Client: The target is a DUF6985 domain-containing protein from Lachnospiraceae: MNKIKMNIWGRDFDLPVMIKQFKGKEITDVQKDAVEKFVTCEKVVNEVKDDVEKYVIKNGLKDTGMDSVDNIFKYVIPKTISVPKAKKRVVAIMCNFKFDMEHGLAIVFEDEKLKKIGPQDIVL

The starting binder is a nanobody: QLQLVESGGGLVQAGGSMRLSCAASGSVSGEVFGWHRQAPGKQRELVAAIFSQGTIYDDSVKGRFTISRDNTKNTVYLQMNSLKVEDTAVYYCARYGIFNSNHLYWGQGTQVTVSS

Predicted complex (target, then binder):
Amino acid sequence: MNKIKMNIWGRDFDLPVMIKQFKGKEITDVQKDAVEKFVTCEKVVNEVKDDVEKYVIKNGLKDTGMDSVDNIFKYVIPKTISVPKAKKRVVAIMCNFKFDMEHGLAIVFEDEKLKKIGPQDIVL
Amino acid sequence: QLQLVESGGGLVQAGGSMRLSCAASGSVSGEVFGWHRQAPGKQRELVAAIFSQGTIYDDSVKGRFTISRDNTKNTVYLQMNSLKVEDTAVYYCARYGIFNSNHLYWGQGTQVTVSS
Repeated sequence: MNKIKMNIWGRDFDLPVMIKQFKGKEITDVQKDAVEKFVTCEKVVNEVKDDVEKYVIKNGLKDTGMDSVDNIFKYVIPKTISVPKAKKRVVAIMCNFKFDMEHGLAIVFEDEKLKKIGPQDIVL
Repeated sequence: QLQLVESGGGLVQAGGSMRLSCAASGSVSGEVFGWHRQAPGKQRELVAAIFSQGTIYDDSVKGRFTISRDNTKNTVYLQMNSLKVEDTAVYYCARYGIFNSNHLYWGQGTQVTVSS
């Protein structure tokens, strides 16, 4: 199983890479390119910490009476990297999310830039 | 396991050129390699990477540095032209284990010193 080693917000992760593959089809050149480039994106991933914290506050933490994140890993734990089949280079970090363990959290990158943050089912 | 050995560093005057080599104990074909550098008191930063198709460069080195590989010699190169004092750093070769292994391998580094 392919993995990407990355330091994310001060912690080392060794994240499995799940490349979407349809039966009888090879993964696309765009998917391969997306994975290759993503291994060089540690800086980009770390720069979106504030955006993820805002999502955490809006989607759960504020309802507990708190409005700031002191330790993001209390709420968001990166688990895997997903690479859907798409026309552009799309890579998502799939995370457990304290306030929605059923749907989790996905941090979606397109062409090595943050595209959106939401439940994991936004990555199809 | 895979070993990476950098060579070619040393002292050079500003405006000069230098070529770094990264000899791998295994195949470099189809693998992702990068050159990183770490200046005193700074974080290690990506300088250039070579993919299955294409390359990328940090903006500070675009047009001056070229990453390449020779699959027959299992070697990755960094050609550095028009060197500046701010290019002074320890340069590290790295191999990213994406498709063959989950291992990230680093060389031990080679010092590049650019004098004015």

How does it sit on the target?

Consultant: All structures and outcomes here are computed by a prediction model, so real binding may differ. Numbering is sequential along each chain, with no antibody scheme.

The nanobody lies mainly against a target helix. From its CDR3 loop, Tyr96 touches target Val39, Ile98 meets target Val35, Glu36 and Val39, and Phe99 reaches target Asn2 and Val35. In CDR2, Phe51 covers target Glu36, Lys37 and Thr40, while Ser52 hydrogen bonds to that glutamate. Val32 in CDR1 also touches target Glu36, and framework Leu46 rests on target Thr40.

Client: What happens with binder Tyr96 to Phe plus Ile98 to Arg? Both original residues touch target Val39, and the isoleucine also meets Val35 and Glu36.

Consultant: Predicted binding is much weaker, and the nanobody has no reliable placement. A charged arginine probably suits the target's valines poorly, though this pair cannot separate the two mutations.

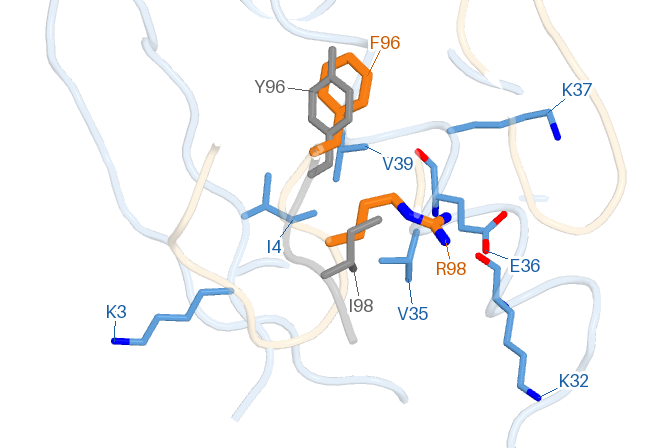
Binder Tyr96 to Phe and Ile98 to Arg, overlaid on the earlier pose, with old side chains gray, new ones orange and target residues, including Val35, Glu36 and Val39, blue. Dashes in these pictures mark polar contacts in a single prediction; some don't hold up in repeat predictions, and the text doesn't count them.

Client: And Tyr96 to Leu with Ile98 to Leu, over that same patch?

Consultant: This variant is also expected to be a far weaker binder than the start. No dependable pose emerges. Both replacements are hydrophobic, which suggests that shape matters here as well as greasiness.

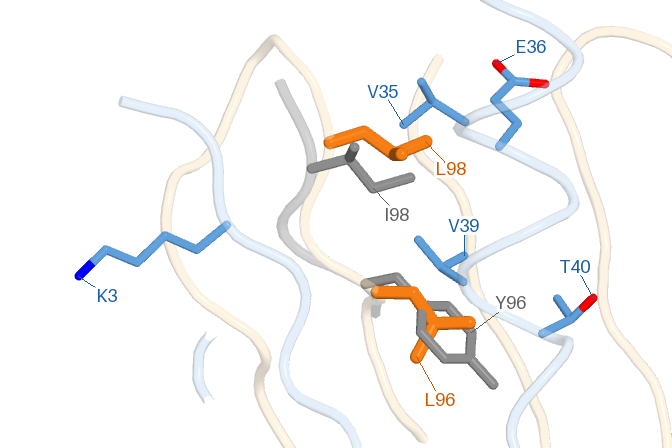
Binder Tyr96 to Leu and Ile98 to Leu beside target Val35, Glu36 and Val39.

Client: Binder Leu104, in CDR3, has no steady target contact. What about Leu104 to Gln?

Consultant: It is predicted to bind better and becomes the running best. The glutamine only grazes target Lys5, but binder Phe99 gains a backbone hydrogen bond to target Asn2. The benefit may be indirect, through how the loop settles.

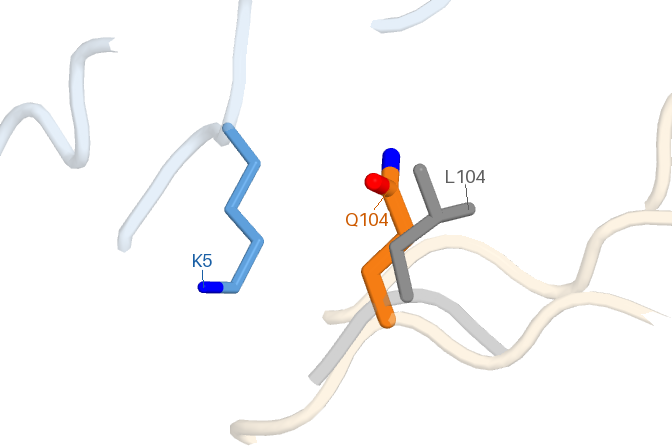
Binder Leu104 to Gln near target Lys5.

Client: Binder Tyr96 now rests on target Val39 and Thr40. How does Tyr96 to Leu fare alone?

Consultant: Predicted binding is weaker. Leucine keeps target Val39 but loses Thr40. Binder Ile98 trades target Glu36 for Ile4, and binder Phe99 loses its backbone bond to target Asn2. The tyrosine may help hold the whole loop in position.

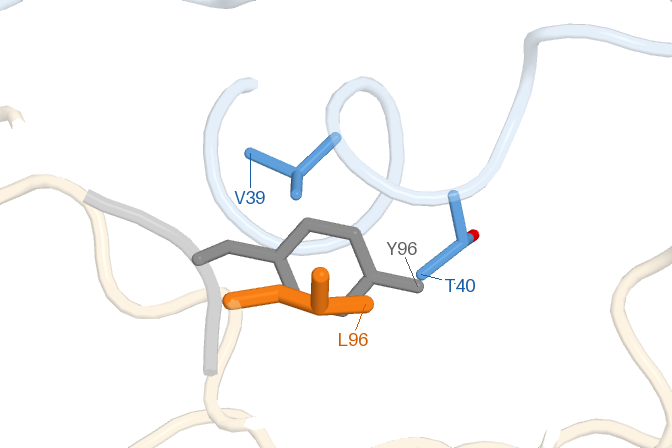
Binder Tyr96 to Leu with target Val39 and Thr40.

Client: What about binder Val32 to Tyr, where the valine touches target Glu36?

Consultant: That is predicted to diminish binding sharply, leaving no trustworthy pose. A large ring plausibly cannot fit where the compact valine meets the helix.

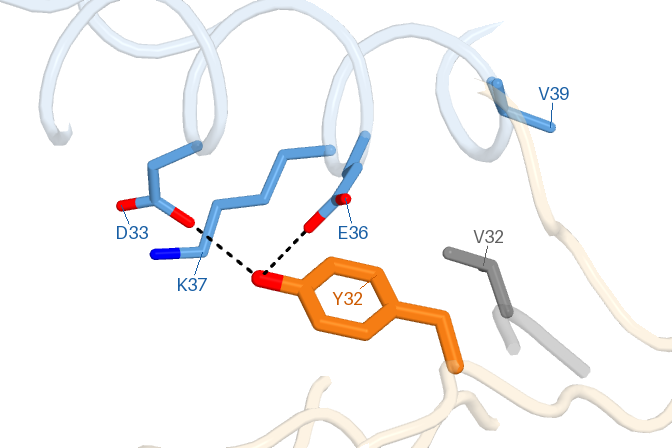
Binder Val32 to Tyr near target Asp33, Glu36 and Lys37.

Client: In CDR2, binder Ile56 just brushes target Thr40. What does Ile56 to Asn do?

Consultant: The variant is expected to be a much stronger binder, so Asn56 joins Gln104 in the running best. The asparagine makes no steady target contact, so the contacts don't explain the gain.

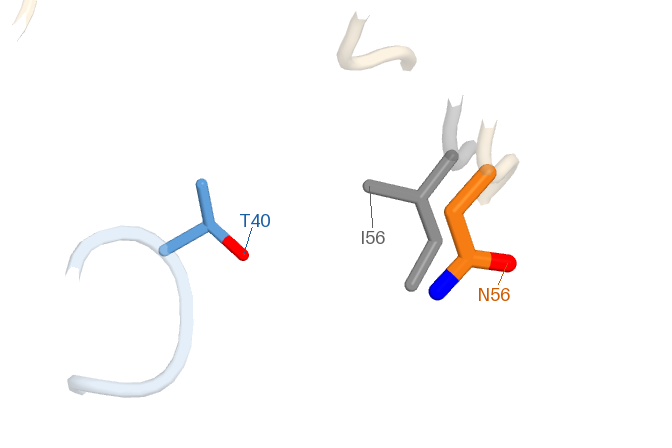
Binder Ile56 to Asn with target Thr40.

Client: Suppose the only mutation is binder Tyr96 to Phe, removing the hydroxyl from the ring that lies on target Val39 and Thr40?

Consultant: It is predicted to bind worse. The ring keeps both contacts, yet the backbone bond from binder Phe99 to target Asn2 disappears, as it does with leucine. The hydroxyl may therefore support the loop's arrangement, even without a target hydrogen bond of its own.

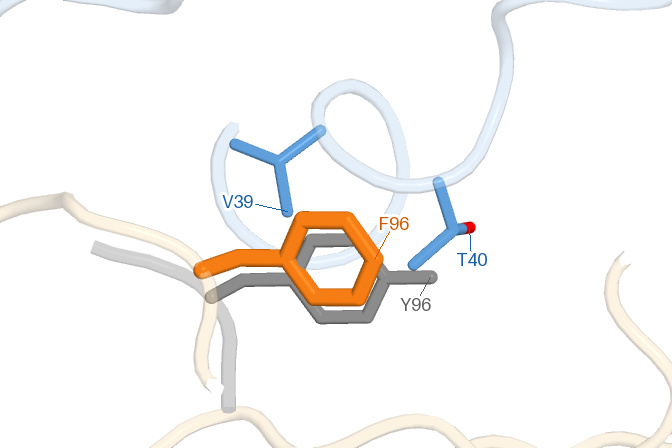
Binder Tyr96 to Phe beside target Val39 and Thr40.

Client: How about binder Ser52 to Asn with Phe99 to Tyr? The serine bonds to target Glu36 through backbone and side chain. The phenylalanine, besides bonding to target Asn2, nestles among Ile19, Ile27, Lys32, Val35 and Glu36.

Consultant: Predicted binding is far weaker. Binder Asn52 loses both hydrogen bonds and scarcely reaches the glutamate. Binder Tyr99 keeps the packing and bonds to target Glu36 and the Lys32 backbone, but loses the Asn2 bond. The framework gains contacts with target Thr40 and Cys41, while binder Tyr96 leaves target Val39. The nanobody seems to shift, though this variant alone cannot assign the blame.

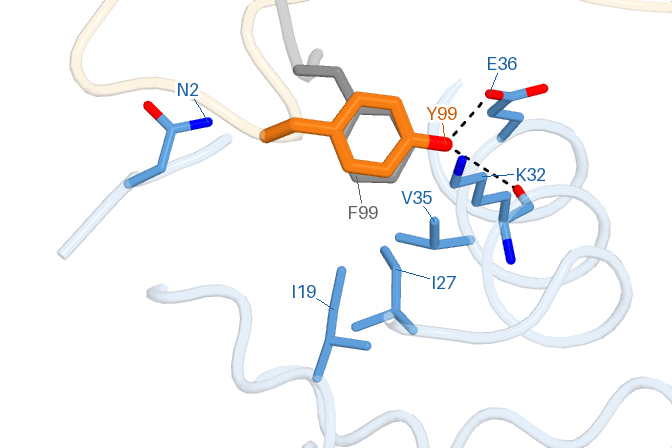
Binder Phe99 to Tyr among target Asn2, Ile19, Ile27, Lys32, Val35 and Glu36.

Client: Binder Gly97, in CDR3, only skims target Lys3. What follows from Gly97 to Trp?

Consultant: A much weaker binder is expected, even though the tryptophan hydrogen bonds to target Asn2 and lies against Asn2, Val35 and Val39. Glycine permits backbone shapes that other residues resist, and the loop may need that freedom more than extra contact.

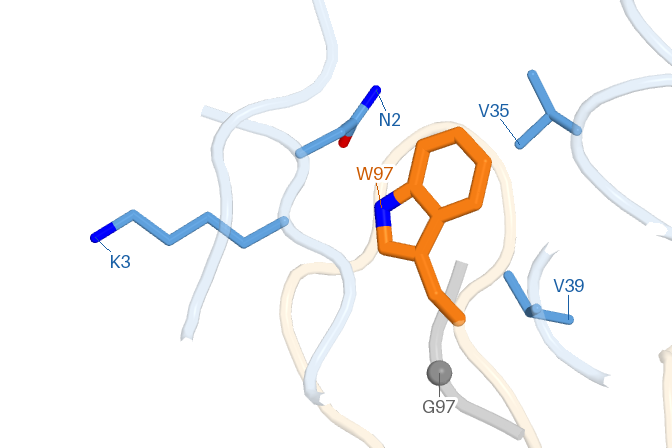
Binder Gly97 to Trp with target Asn2, Lys3, Val35 and Val39.

Client: And binder Phe99 to Tyr by itself, in the pocket formed by target Ile19, Ile27 and the helix?

Consultant: It is predicted to diminish binding. The ring keeps its neighbours and adds a hydrogen bond to target Glu36, while the backbone bond to target Asn2 passes to binder Ile98. The framework again picks up target Thr40 and Cys41, so accommodating the hydroxyl may shift the nanobody. The loss is smaller than with the pair, suggesting that Ser52 to Asn adds its own cost there.

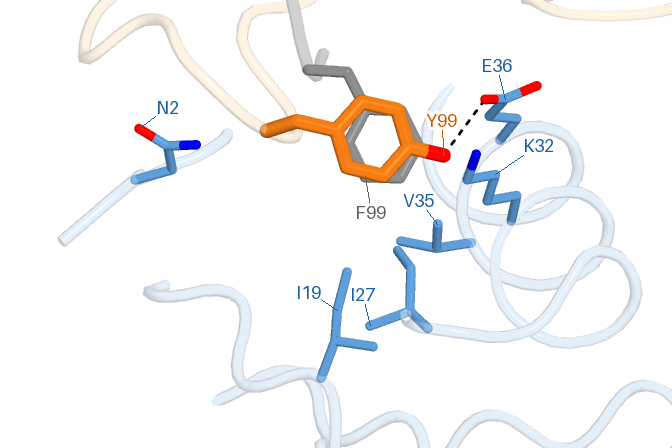
Binder Phe99 to Tyr beside target Ile19, Ile27 and Glu36.

Client: Binder Phe51 spans target Glu36, Lys37 and Thr40. What about Phe51 to Ser?

Consultant: The variant is predicted to bind far worse, and it finds no convincing position on the target. Even charged residues offer carbon stretches for a ring to lie on, and serine is probably too small and polar to cover them.

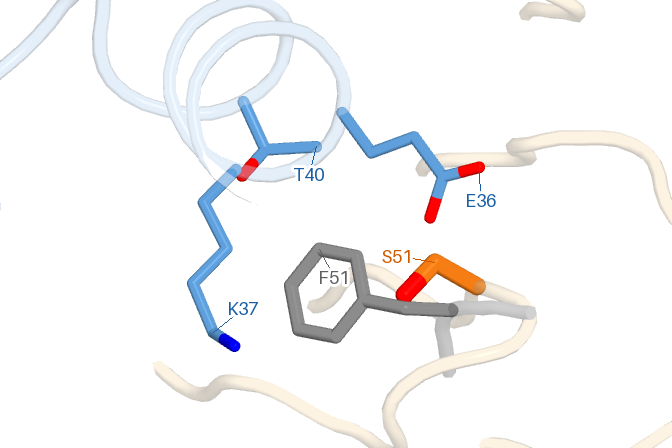
Binder Phe51 to Ser with target Glu36, Lys37 and Thr40.

Client: In the running best, binder Ile98 touches target Asn2, Val35 and Val39. How does Ile98 to Gln do?

Consultant: Predicted binding is much weaker. Glutamine loses both valines and only grazes target Asn2 and Glu36. New contacts from binder Ala49 to target Thr40 and binder Gln104 to target Lys5 do not compensate. The valines offer an amide no side-chain partner, so this patch likely needs a well-fitting hydrophobic residue.

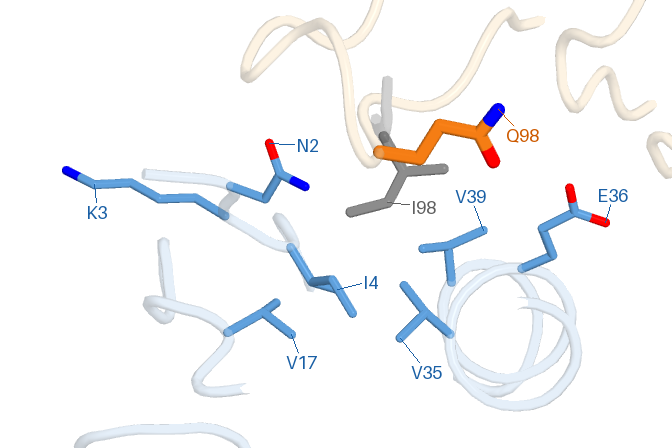
Binder Ile98 to Gln near target Asn2, Val35, Glu36 and Val39.

Client: What if binder Val32 to Tyr accompanies Ile98 to Leu? The valine touches target Glu36, and the isoleucine covers that valine patch.

Consultant: Together they are predicted to diminish binding greatly, with no credible pose. Val32 to Tyr does that alone in an earlier design and could suffice here, so the leucine's own effect stays unknown.

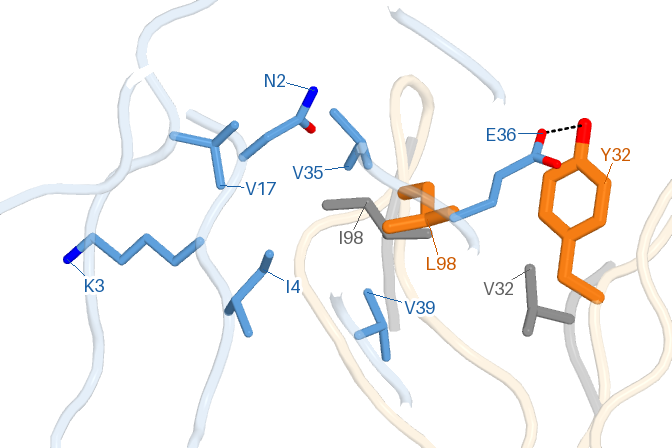
Binder Val32 to Tyr and Ile98 to Leu with target Val35, Glu36 and Val39.

Client: What about binder Phe99 to Lys, replacing the ring that sits among target Ile19, Ile27, Lys32, Val35 and Glu36?

Consultant: That is expected to be a weaker binder. Lysine gives up the pocket and the backbone bond, barely reaching target Asn2, and binder Ile98 loses target Val35. Binder Asn102 and Gln104 gain contacts with target Lys3 and Lys5, respectively. A flexible, charged chain is probably a poor substitute for a ring in this largely nonpolar pocket.

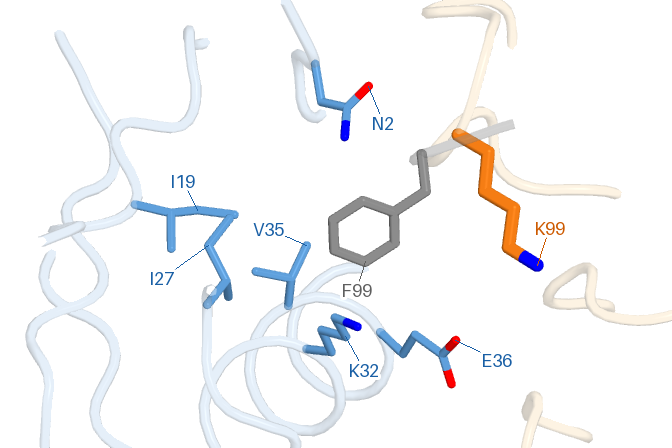
Binder Phe99 to Lys with target Asn2, Ile19, Ile27 and Val35.

Client: Binder Glu31, in CDR1, has no steady contact, and binder Gln53, in CDR2, lightly touches target Asp33, Glu36 and Lys37. What do Glu31 to Tyr and Gln53 to Arg do together?

Consultant: They are predicted to boost binding, and both enter the running best. Binder Arg53 lies against target Asp29 and forms salt bridges with Asp29 and Asp33, while binder Tyr31 makes no steady contact. Charge pairing is the likeliest reason, but removing a glutamate near an acidic helix could also help, and neither mutation is isolated.

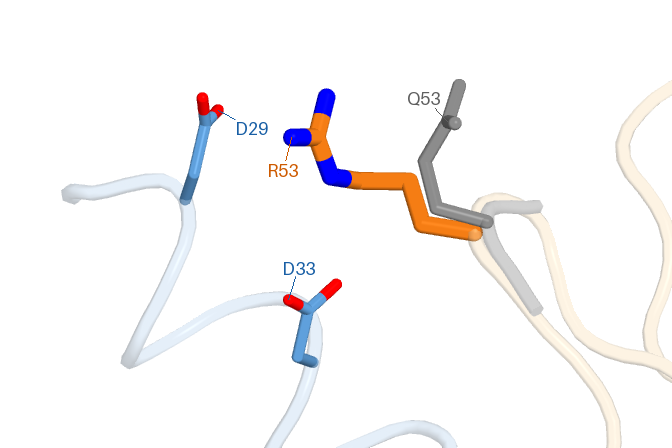
Binder Gln53 to Arg with target Asp29 and Asp33.

Client: Binder Asn102, in CDR3, hydrogen bonds to the backbone of target Lys3. What about Asn102 to Asp?

Consultant: Predicted binding is essentially unchanged, and the running best keeps asparagine. Aspartate holds no steady target contact, which suggests that this hydrogen bond contributes little.

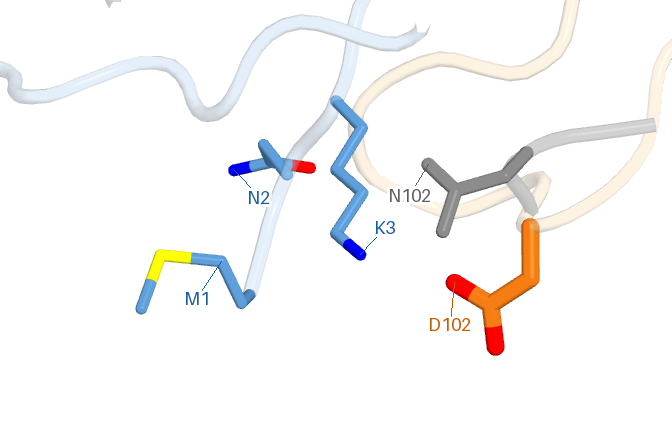
Binder Asn102 to Asp near target Met1, Asn2 and Lys3.

Client: Which design comes out best overall?

Consultant: The one carrying Glu31 to Tyr, Gln53 to Arg, Ile56 to Asn and Leu104 to Gln. It is predicted to bind far better than the start, with a confidently modelled interface. Its sequence is: QLQLVESGGGLVQAGGSMRLSCAASGSVSGYVFGWHRQAPGKQRELVAAIFSRGTNYDDSVKGRFTISRDNTKNTVYLQMNSLKVEDTAVYYCARYGIFNSNHQYWGQGTQVTVSS

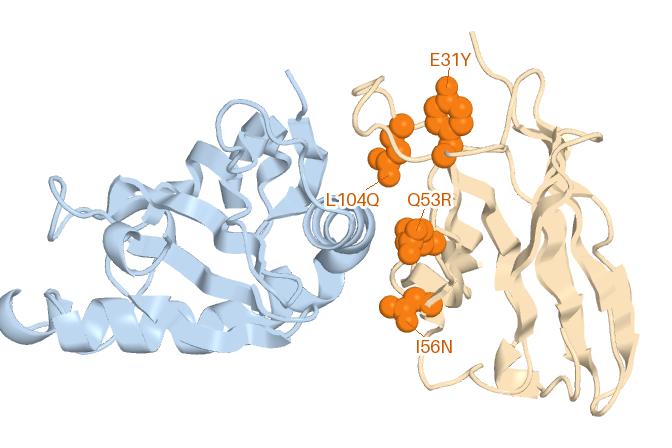
The whole final complex, with the target pale blue, the binder pale orange and side chains that differ from the start as orange spheres.

Client: So what does this target want from a binder?

Consultant: The predictions favor a close hydrophobic fit along the target helix from Lys32 to Thr40. On the binder, that means Phe51 across the helix, Ile98 on its valines, Phe99 in the neighbouring pocket and Tyr96 with its hydroxyl intact. They also favor keeping binder Val32 compact, Gly97 flexible and Ser52 bonded to target Glu36.

Around that core, the favored design pairs binder Arg53 with target Asp29 and Asp33, and binder Asp58 with target Lys43. Polar amides are preferred at binder positions 56 and 104, despite making little contact.

The predictions argue against bulk at binder positions 32 and 97, and against polar or charged replacements at 51, 98 and 99, even when these bring a new hydrogen bond.